Nanobody edits against a RelE/ParE family toxin

A valine on a helix of the target lies at the middle of this binding site, with greasy side chains to one side of it and glutamates to the other. The target is a type II toxin-antitoxin system RelE/ParE family toxin from Actinomycetota, and the binder is a nanobody of 123 residues, numbered sequentially along its chain. All structures and binding effects here are model predictions, not experimental findings.

Target sequence: MTADEPYQIVVARSAARAIAEELPEFVATAVVETITGPLLSDPRRLGAALRNELEGLWSLRRDAYRVVYRIDDARREVVVLRVGHRREVYRPA

Starting binder: QVQLVESGGGLVQAGGSLRLSCAASESILNFQAIGWFRQAPGPEREFVATILIQVDIPYYRNSVKGRFTISRDNAKNTVYLQMNNMKPEDTAVYYCAAAIRVDIKEPEKFDYWGQGTQVTVSS

Computed backbone of the complex, before any changes:
């Protein structure tokens, strides 16, 4: 029933700062295109579920960078929590 | 037909502030990006600031970071550029532009343009 209704995007402050200030521009553009388009159509297909202490979260790949997000079906939102280099994005804050 | 109308330009002394407004004839949520470009004497329009509408993420030319702030009011279909601590090199005609695809700073990628508003910073 919800397959035809797209999710809405929410970007946490730290993720927004990373996109604006920390990513190479071509990566930032690609990330924004992905999270405002294909990610919202099928967020479980586009990324992979994370495990262990990150269980309940999801990750998608863009070059050496990763987008970590949560899917909130009740609110129909995809919440982007972190964006960063694969070596750092999964570390505890 | 999409129209963008700039206002708020004028003369200001160095160190002063101005706020530019860009009123769109339709919802700004219809665009992926709205930004400000400026043209001083010379052929090129220079990127100043852009906001990515769907994610509310701003980008700035390095020389204006910390001095300029881009913001928006969805209810008024308006994007603003707050320009503080202005310098003579900020003197230019400022243009508002909107894009239907995600883009940040390439003028040729922006689909709709205003007619421009003059900003003059005296020393």
């Amino acid at each position: 029933m919800t397959a035809d209704e797209p999710y809405q995007i929410v970007v946490a402050r730290s993720a927004a700062r990373a996109i604006a200030e920390e990513l190479p521009e071509f990566v930032a553009t690609a990330v924004v295109e992905t999270i405002t388009g294909p990610l919202l159509s099928d967020p479980r297909r586009l990324g992979a579920a994370l495990r262990n202490e990150l269980e309940g979260l999801w990750s998608l790949r863009r070059d050496a960078y990763r987008v970590v997000y949560r899917i909130d079906d009740a609110r129909r939102e995809v919440v982007v929590l972190r964006v960063g280099h694969r070596r750092e994005v999964y570390r505890p804050a | 037909q999409v129209q963008l109308v700039e206002s708020g330009g004028g003369l200001v002394q160095a160190g002063g502030s101005l706020r530019l407004s860009c009123a769109a004839s339709e919802s700004i949520l219809n665009f992926q990006a709205i930004g400000w470009f400026r043209q001083a004497p010379g052929p090129e329009r220079e990127f100043v600031a852009t906001i990515l509408i769907q994610v509310d993420i701003p980008y700035y030319r390095n020389s204006v970071k910390g001095r300029f702030t881009i913001s928006r009011d969805n209810a008024k279909n308006t994007v603003y550029l707050q320009m503080n601590n202005m310098k003579p090199e900020d003197t230019a005609v400022y243009y508002c532009a909107a894009a239907i695809r995600v883009d940040i700073k390439e003028p040729e990628k922006f689909d709709y343009w205003g007619q421009g508003t003059q900003v003059t910073v005296s020393s």

At the start, the binder's CDR2 loop lies across target V11, A16, I19, A20, V32, I35 and T36. Its CDR3 loop meets target E25, T29, V32 and E33. Each candidate is made from the running best, initially this starting design, and compared with it.

The first candidate pairs Q32L in CDR1 with L52V in CDR2. Binder Q32 grazes target T36, and binder L52 rests on target V32. Introduce both and what you get is a large predicted decline in binding. The complex has no reliable pose, and the blame cannot be divided between the edits.

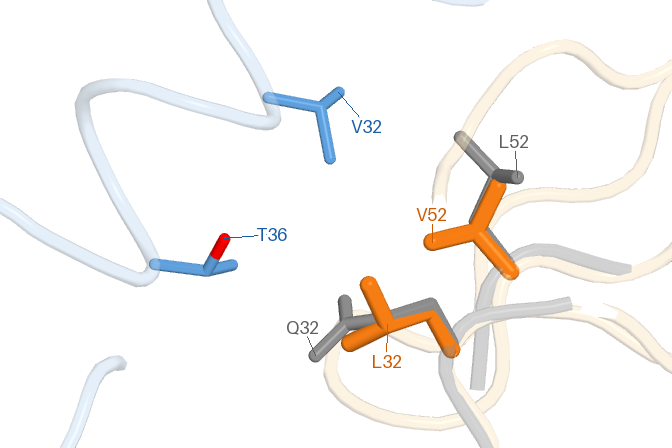
Q32L and L52V overlaid on the earlier pose near target V32 and T36, with old side chains gray, new ones orange and target residues blue. Throughout, dashed lines are the polar contacts of just the one model drawn; the text counts only contacts that most of the models share.

Y59N replaces a CDR2 tyrosine that lies against target I19 and A20 and hydrogen-bonds to the I19 backbone. Under Y59N, predicted binding is much worse, with no dependable placement of the binder. A small polar amide is probably a poor cover for this nonpolar patch.

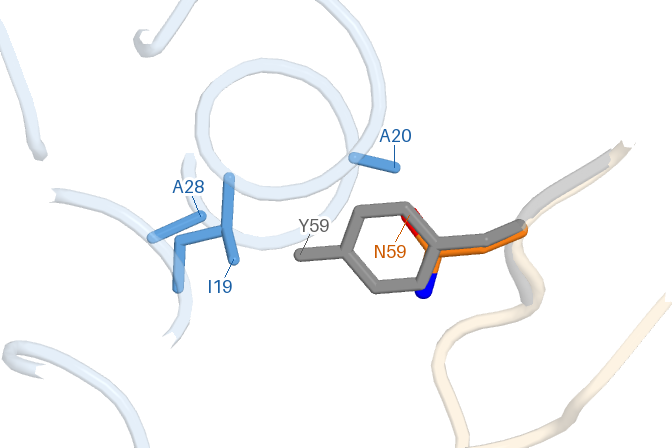
Y59N overlaid on the earlier pose near target I19, A20 and A28.

L52Y and V102Y come together. Binder L52 touches target V32, while V102 in CDR3 sits against target T29, V32 and E33. If these edits are applied, binding is expected to go down sharply. No credible pose emerges. The rings may crowd target V32, though neither is tested alone.

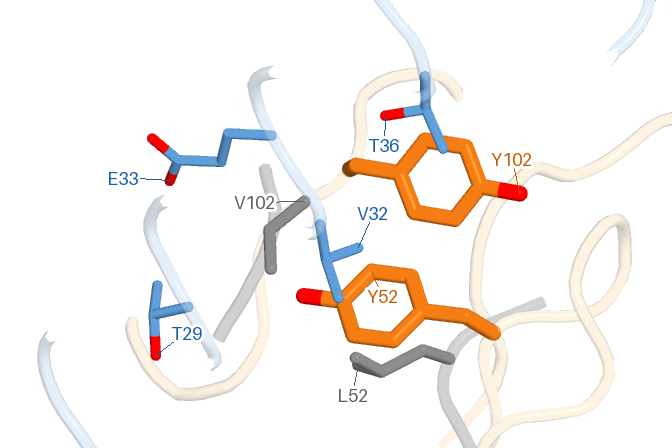
V102Y and L52Y with target T29, V32, E33 and T36.

D103H changes a CDR3 aspartate that has no lasting contact with the target. Introduce it and what you get is a predicted improvement in binding. H103 makes no lasting contact either, but binder R101 now forms a salt bridge with target E33. Removing a nearby negative charge may free the arginine to pair with the target. D103H enters the running best.

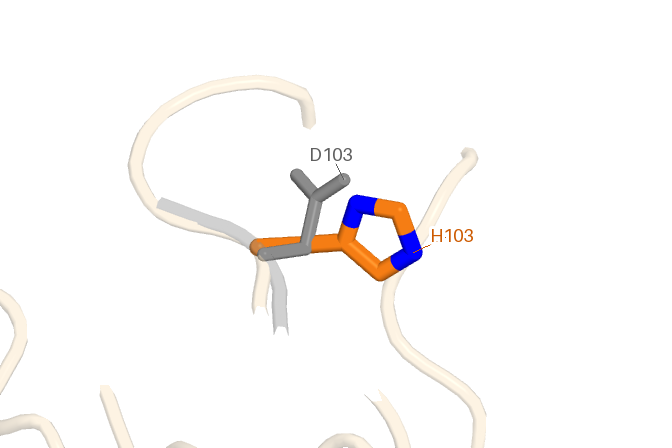
D103H, with no target residue close enough to draw.

I57T alters the CDR2 isoleucine that covers target A16, I19 and A20. Under I57T, modelled binding is far worse, and the pose becomes uncertain. Threonine keeps the branched shape but is smaller and carries a hydroxyl, which likely suits these hydrocarbon side chains badly.

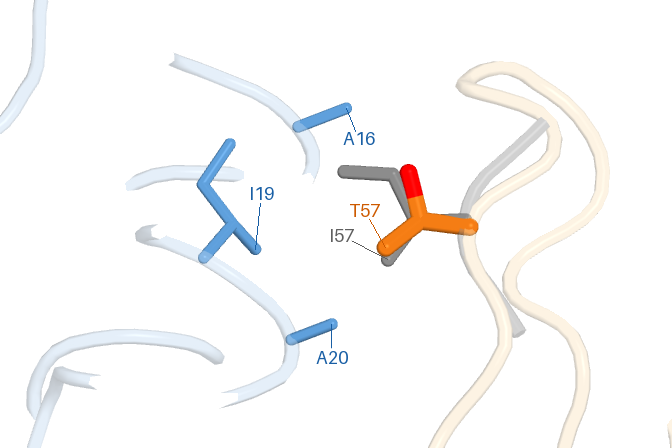
I57T with target A16, I19 and A20.

L52V is next combined with P58Y, both in CDR2. Binder L52 leans on target V32, and P58 only brushes target A20. If the pair is applied, predicted binding drops steeply. V52 and Y58 keep those contacts, but their neighbors shift. Binder V55 leaves target V32 and meets I9 and T36, Y59 loses its backbone hydrogen bond, and V102 loses target T29. The loop seems to sit differently, through either edit or both. The running best still carries only D103H.

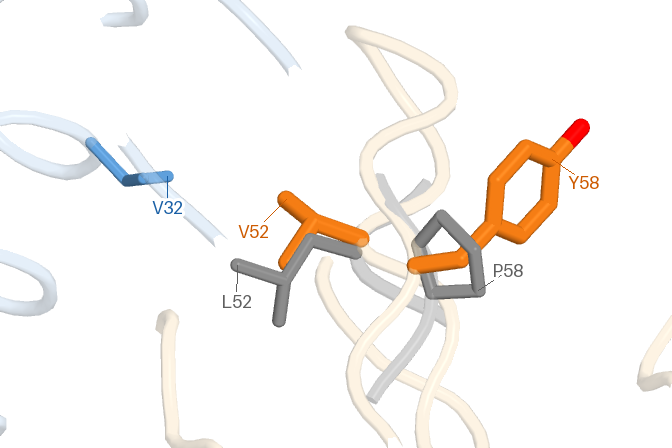
L52V and P58Y with target V32.

L52I, on its own, swaps the leucine against target V32 for its isomer. Introduce it and what you get is a computed decline in binding. I52 still reaches V32, but binder V55 slides from V32 to target I9, V102 loses target T29, and the bridge from binder R101 to target E33 breaks. Branching closer to the backbone probably nudges both loops, so greasiness alone seems insufficient here.

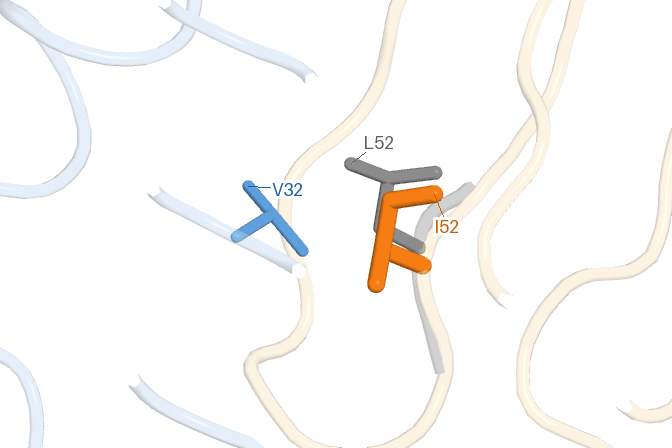
L52I with target V32.

I57R is paired with K105R in CDR3. Binder I57 lies over target A16, I19 and A20, and K105 presses against target E25 and forms a salt bridge with it. Under these edits, predicted binding is much worse, and no trustworthy pose remains. A long, charged side chain on the nonpolar patch is a plausible cause, although this candidate cannot separate the edits.

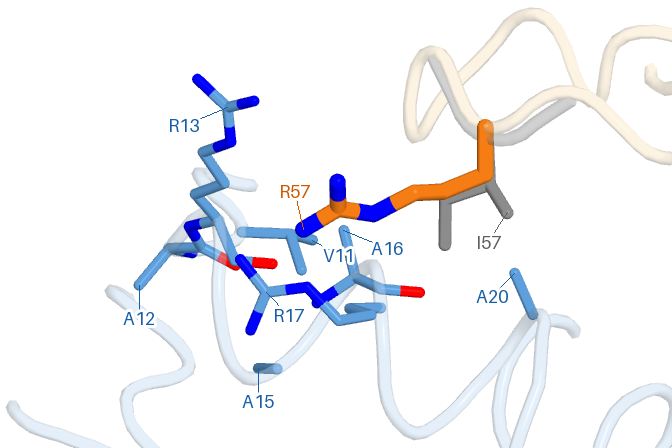
I57R overlaid on the earlier pose, with target residues including R13, A16, R17 and A20.

I104G removes a CDR3 side chain that rests against target E25. If it is applied, binding is predicted to fall a long way. The binder finds no convincing position. Glycine gives up the packing surface and adds backbone flexibility, and either could unsettle the loop.

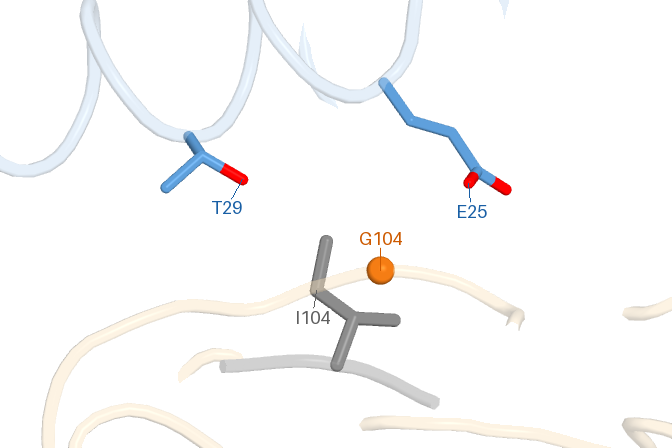
I104G with target E25 and T29.

K105R now comes alone, replacing the lysine that lies along target E25 and pairs with its charge. Introduce it and what you get is a predicted gain in binding. R105 keeps the salt bridge, though not the packing. Its flat guanidinium group may engage the carboxylate better than an amine does. This also points to I57R as the trouble in the earlier pair. The running best now carries D103H and K105R.

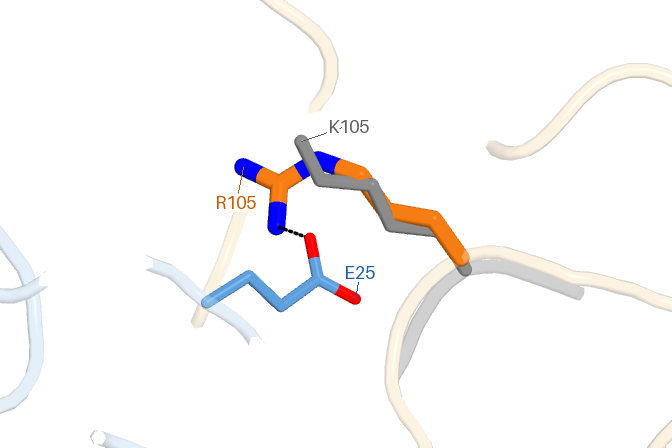
K105R with target E25.

Q32R is combined with E106R. In the running best, binder Q32 hydrogen-bonds to target T36, while E106 in CDR3 has no persistent contact. Under this pair, predicted binding is essentially unaffected. R32 keeps the hydrogen bond and adds a salt bridge with target E33, and R106 stays clear of the target. However, binder R101 loses its own bridge to E33, and V55 loses target I35. One arginine appears simply to take over from another, and neither edit is kept.

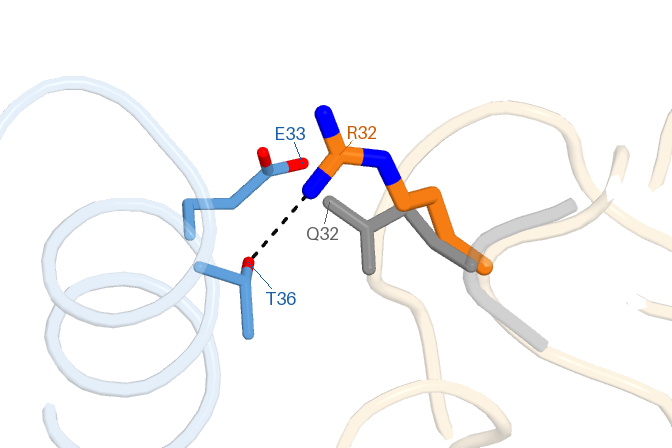
Q32R with target E33 and T36.

Q32L, by itself, replaces that same glutamine bonded to target T36. If it is applied, modelled binding goes down sharply. L32 holds no steady contact. Leucine cannot form the hydrogen bond that glutamine and arginine both make, which suggests that this position prefers a polar side chain.

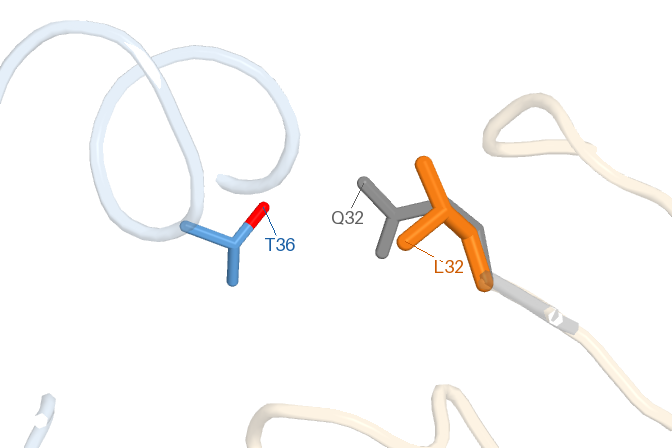
Q32L with target T36.

R101Y changes the CDR3 arginine that forms a salt bridge with target E33. Introduce it and what you get is an expected decline in binding. Y101 only skims E33, and the loss of charge pairing is the likely cost.

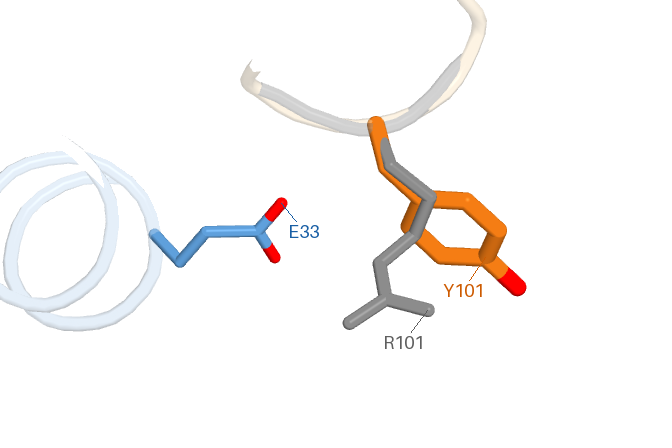
R101Y with target E33.

Y59R replaces the tyrosine that touches target A20 and hydrogen-bonds to the I19 backbone. Under Y59R, computed binding is far worse. R59 keeps both contacts and adds a hydrogen bond to the target L23 backbone, and binder R105 gains a backbone hydrogen bond with target E25. Elsewhere, hydrogen bonds from binder Q32 to target T36 and from the V102 backbone to target E33 disappear. The contacts do not clearly explain so large a drop, but burying a charge beside I19 and A20 may be costly.

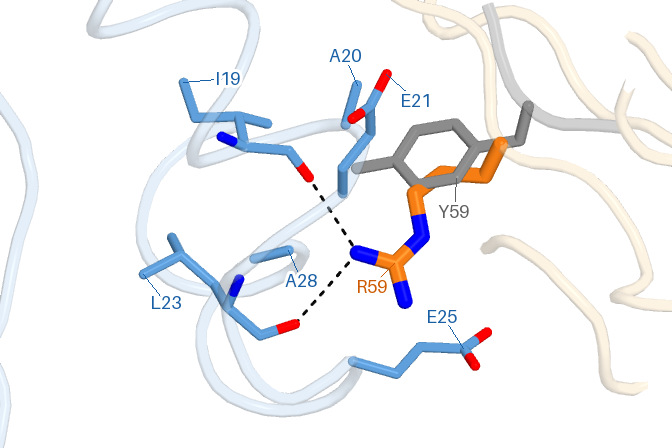
Y59R with target residues including I19, A20, L23 and E25.

L29S edits a CDR1 leucine with no regular contact with the target. If it is applied, binding is predicted to stay about flat. S29 also keeps off the target, which probably explains the tolerance. The edit is not carried forward.

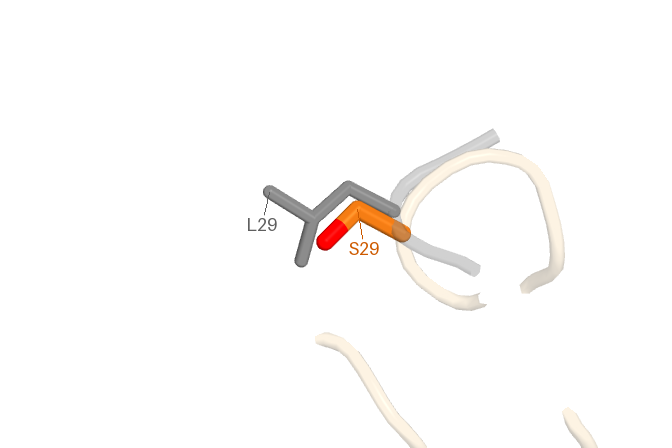
L29S, with no target residue close enough to draw.

V55T changes the CDR2 valine nestled among target V11, V32 and I35. Introduce it and what you get is a large predicted loss of binding. T55 retains only V11. Binder Q32 loses its hydrogen bond to target T36, and both the R101 salt bridge and the V102 backbone bond to target E33 go. Threonine is nearly the shape of valine, so the likely problem is a hydroxyl in a greasy pocket.

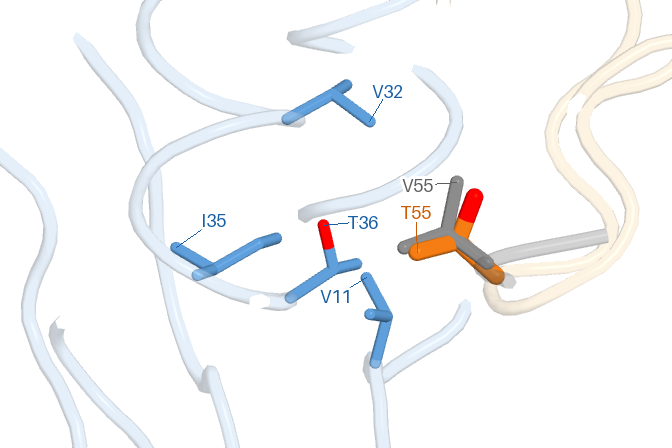
V55T with target V11, V32, I35 and T36.

Q54L in CDR2 is paired with E106R. Binder Q54 lies against target T36, and E106 has no stable contact. Under these edits, predicted binding is worse. L54 still touches T36, and R106 stays off the target. The contacts do not account for the decline, and neither edit is isolated.

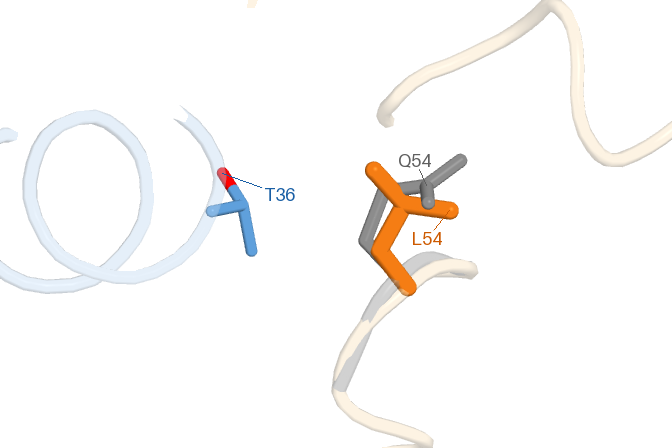
Q54L with target T36.

R101E reverses the charge of the binder arginine paired with target E33. If it is applied, binding is expected to go down. E101 puts a negative charge close to E33, so repulsion presumably replaces attraction. Together with R101Y, this argues for a positive charge here.

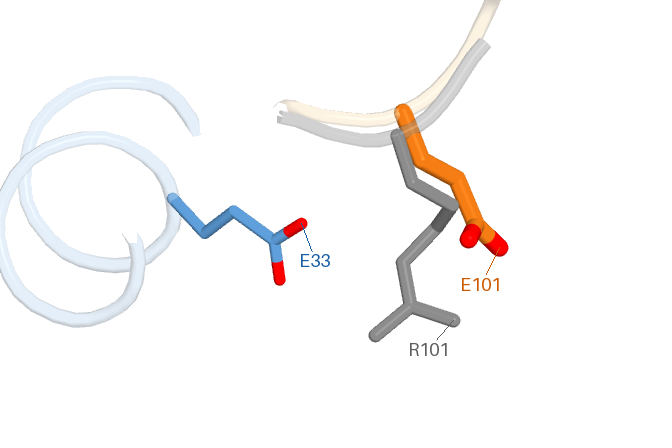
R101E with target E33.

Y59V is combined with E106R. Binder Y59 contacts target A20 and bonds to the I19 backbone, while E106 makes no steady contact. Introduce both and what you get is a predicted improvement in binding. V59 stays on A20 without the hydrogen bond, and R106 just grazes target E25. Binder R105 gains a hydrogen bond to the target A20 backbone and a backbone hydrogen bond with E25. Meanwhile, binder Q32 loses its bond to target T36, and L52 and V55 come off target V32. Unlike asparagine or arginine, valine keeps position 59 hydrophobic, and E106R makes CDR3 more positive beside an acidic surface. Either could contribute, and both join the running best.

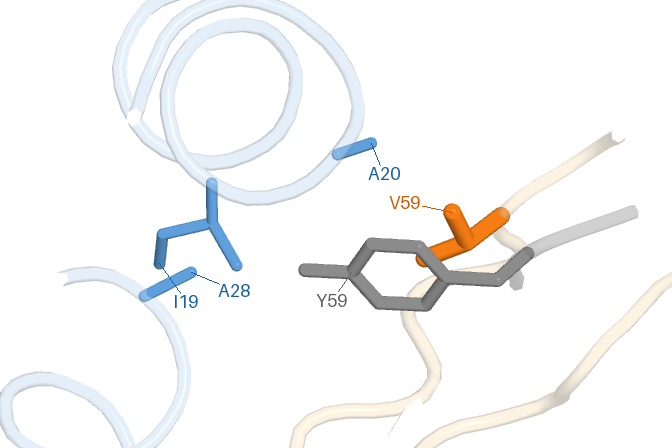
Y59V with target I19, A20 and A28.

The best design overall carries Y59V, D103H, K105R and E106R. It is predicted to bind far better than the starting design, and its modelled interface is confident. That interface also includes a salt bridge from binder framework residue K65 to target E21.

Final binder: QVQLVESGGGLVQAGGSLRLSCAASESILNFQAIGWFRQAPGPEREFVATILIQVDIPVYRNSVKGRFTISRDNAKNTVYLQMNNMKPEDTAVYYCAAAIRVHIRRPEKFDYWGQGTQVTVSS

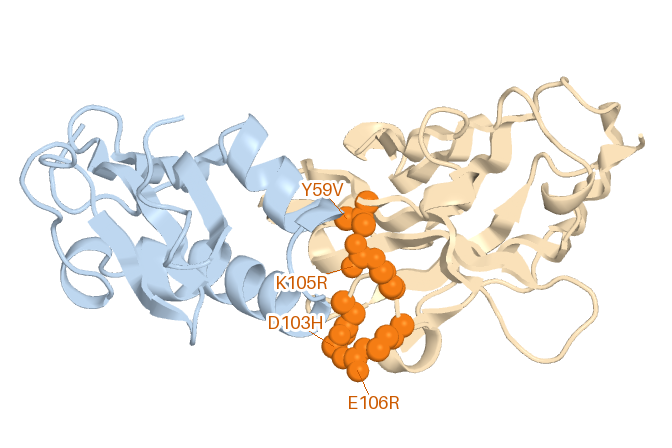
The whole final complex, with the target pale blue, the binder pale orange and side chains that differ from the start as orange spheres.

Against this target, the predictions favor hydrophobic CDR2 side chains on the nonpolar patch: binder V55 on target V11, I57 on A16 and I19, and V59 on A20. Binder Q54 rests on target T36. In CDR3, V102 covers target T29, V32 and E33, and I104 sits on T29. The target's glutamates call for positive partners, with binder R101 at E33, R105 at E25 and K65 at E21. Histidine is preferred to aspartate at binder position 103, even without direct contact.

The predictions also favor keeping leucine at binder position 52 and a polar residue at 32, although their contacts fade in the final model. They weigh against polar or charged replacements at 55, 57 and 59, glycine at 104, and giving up the positive charge at 101.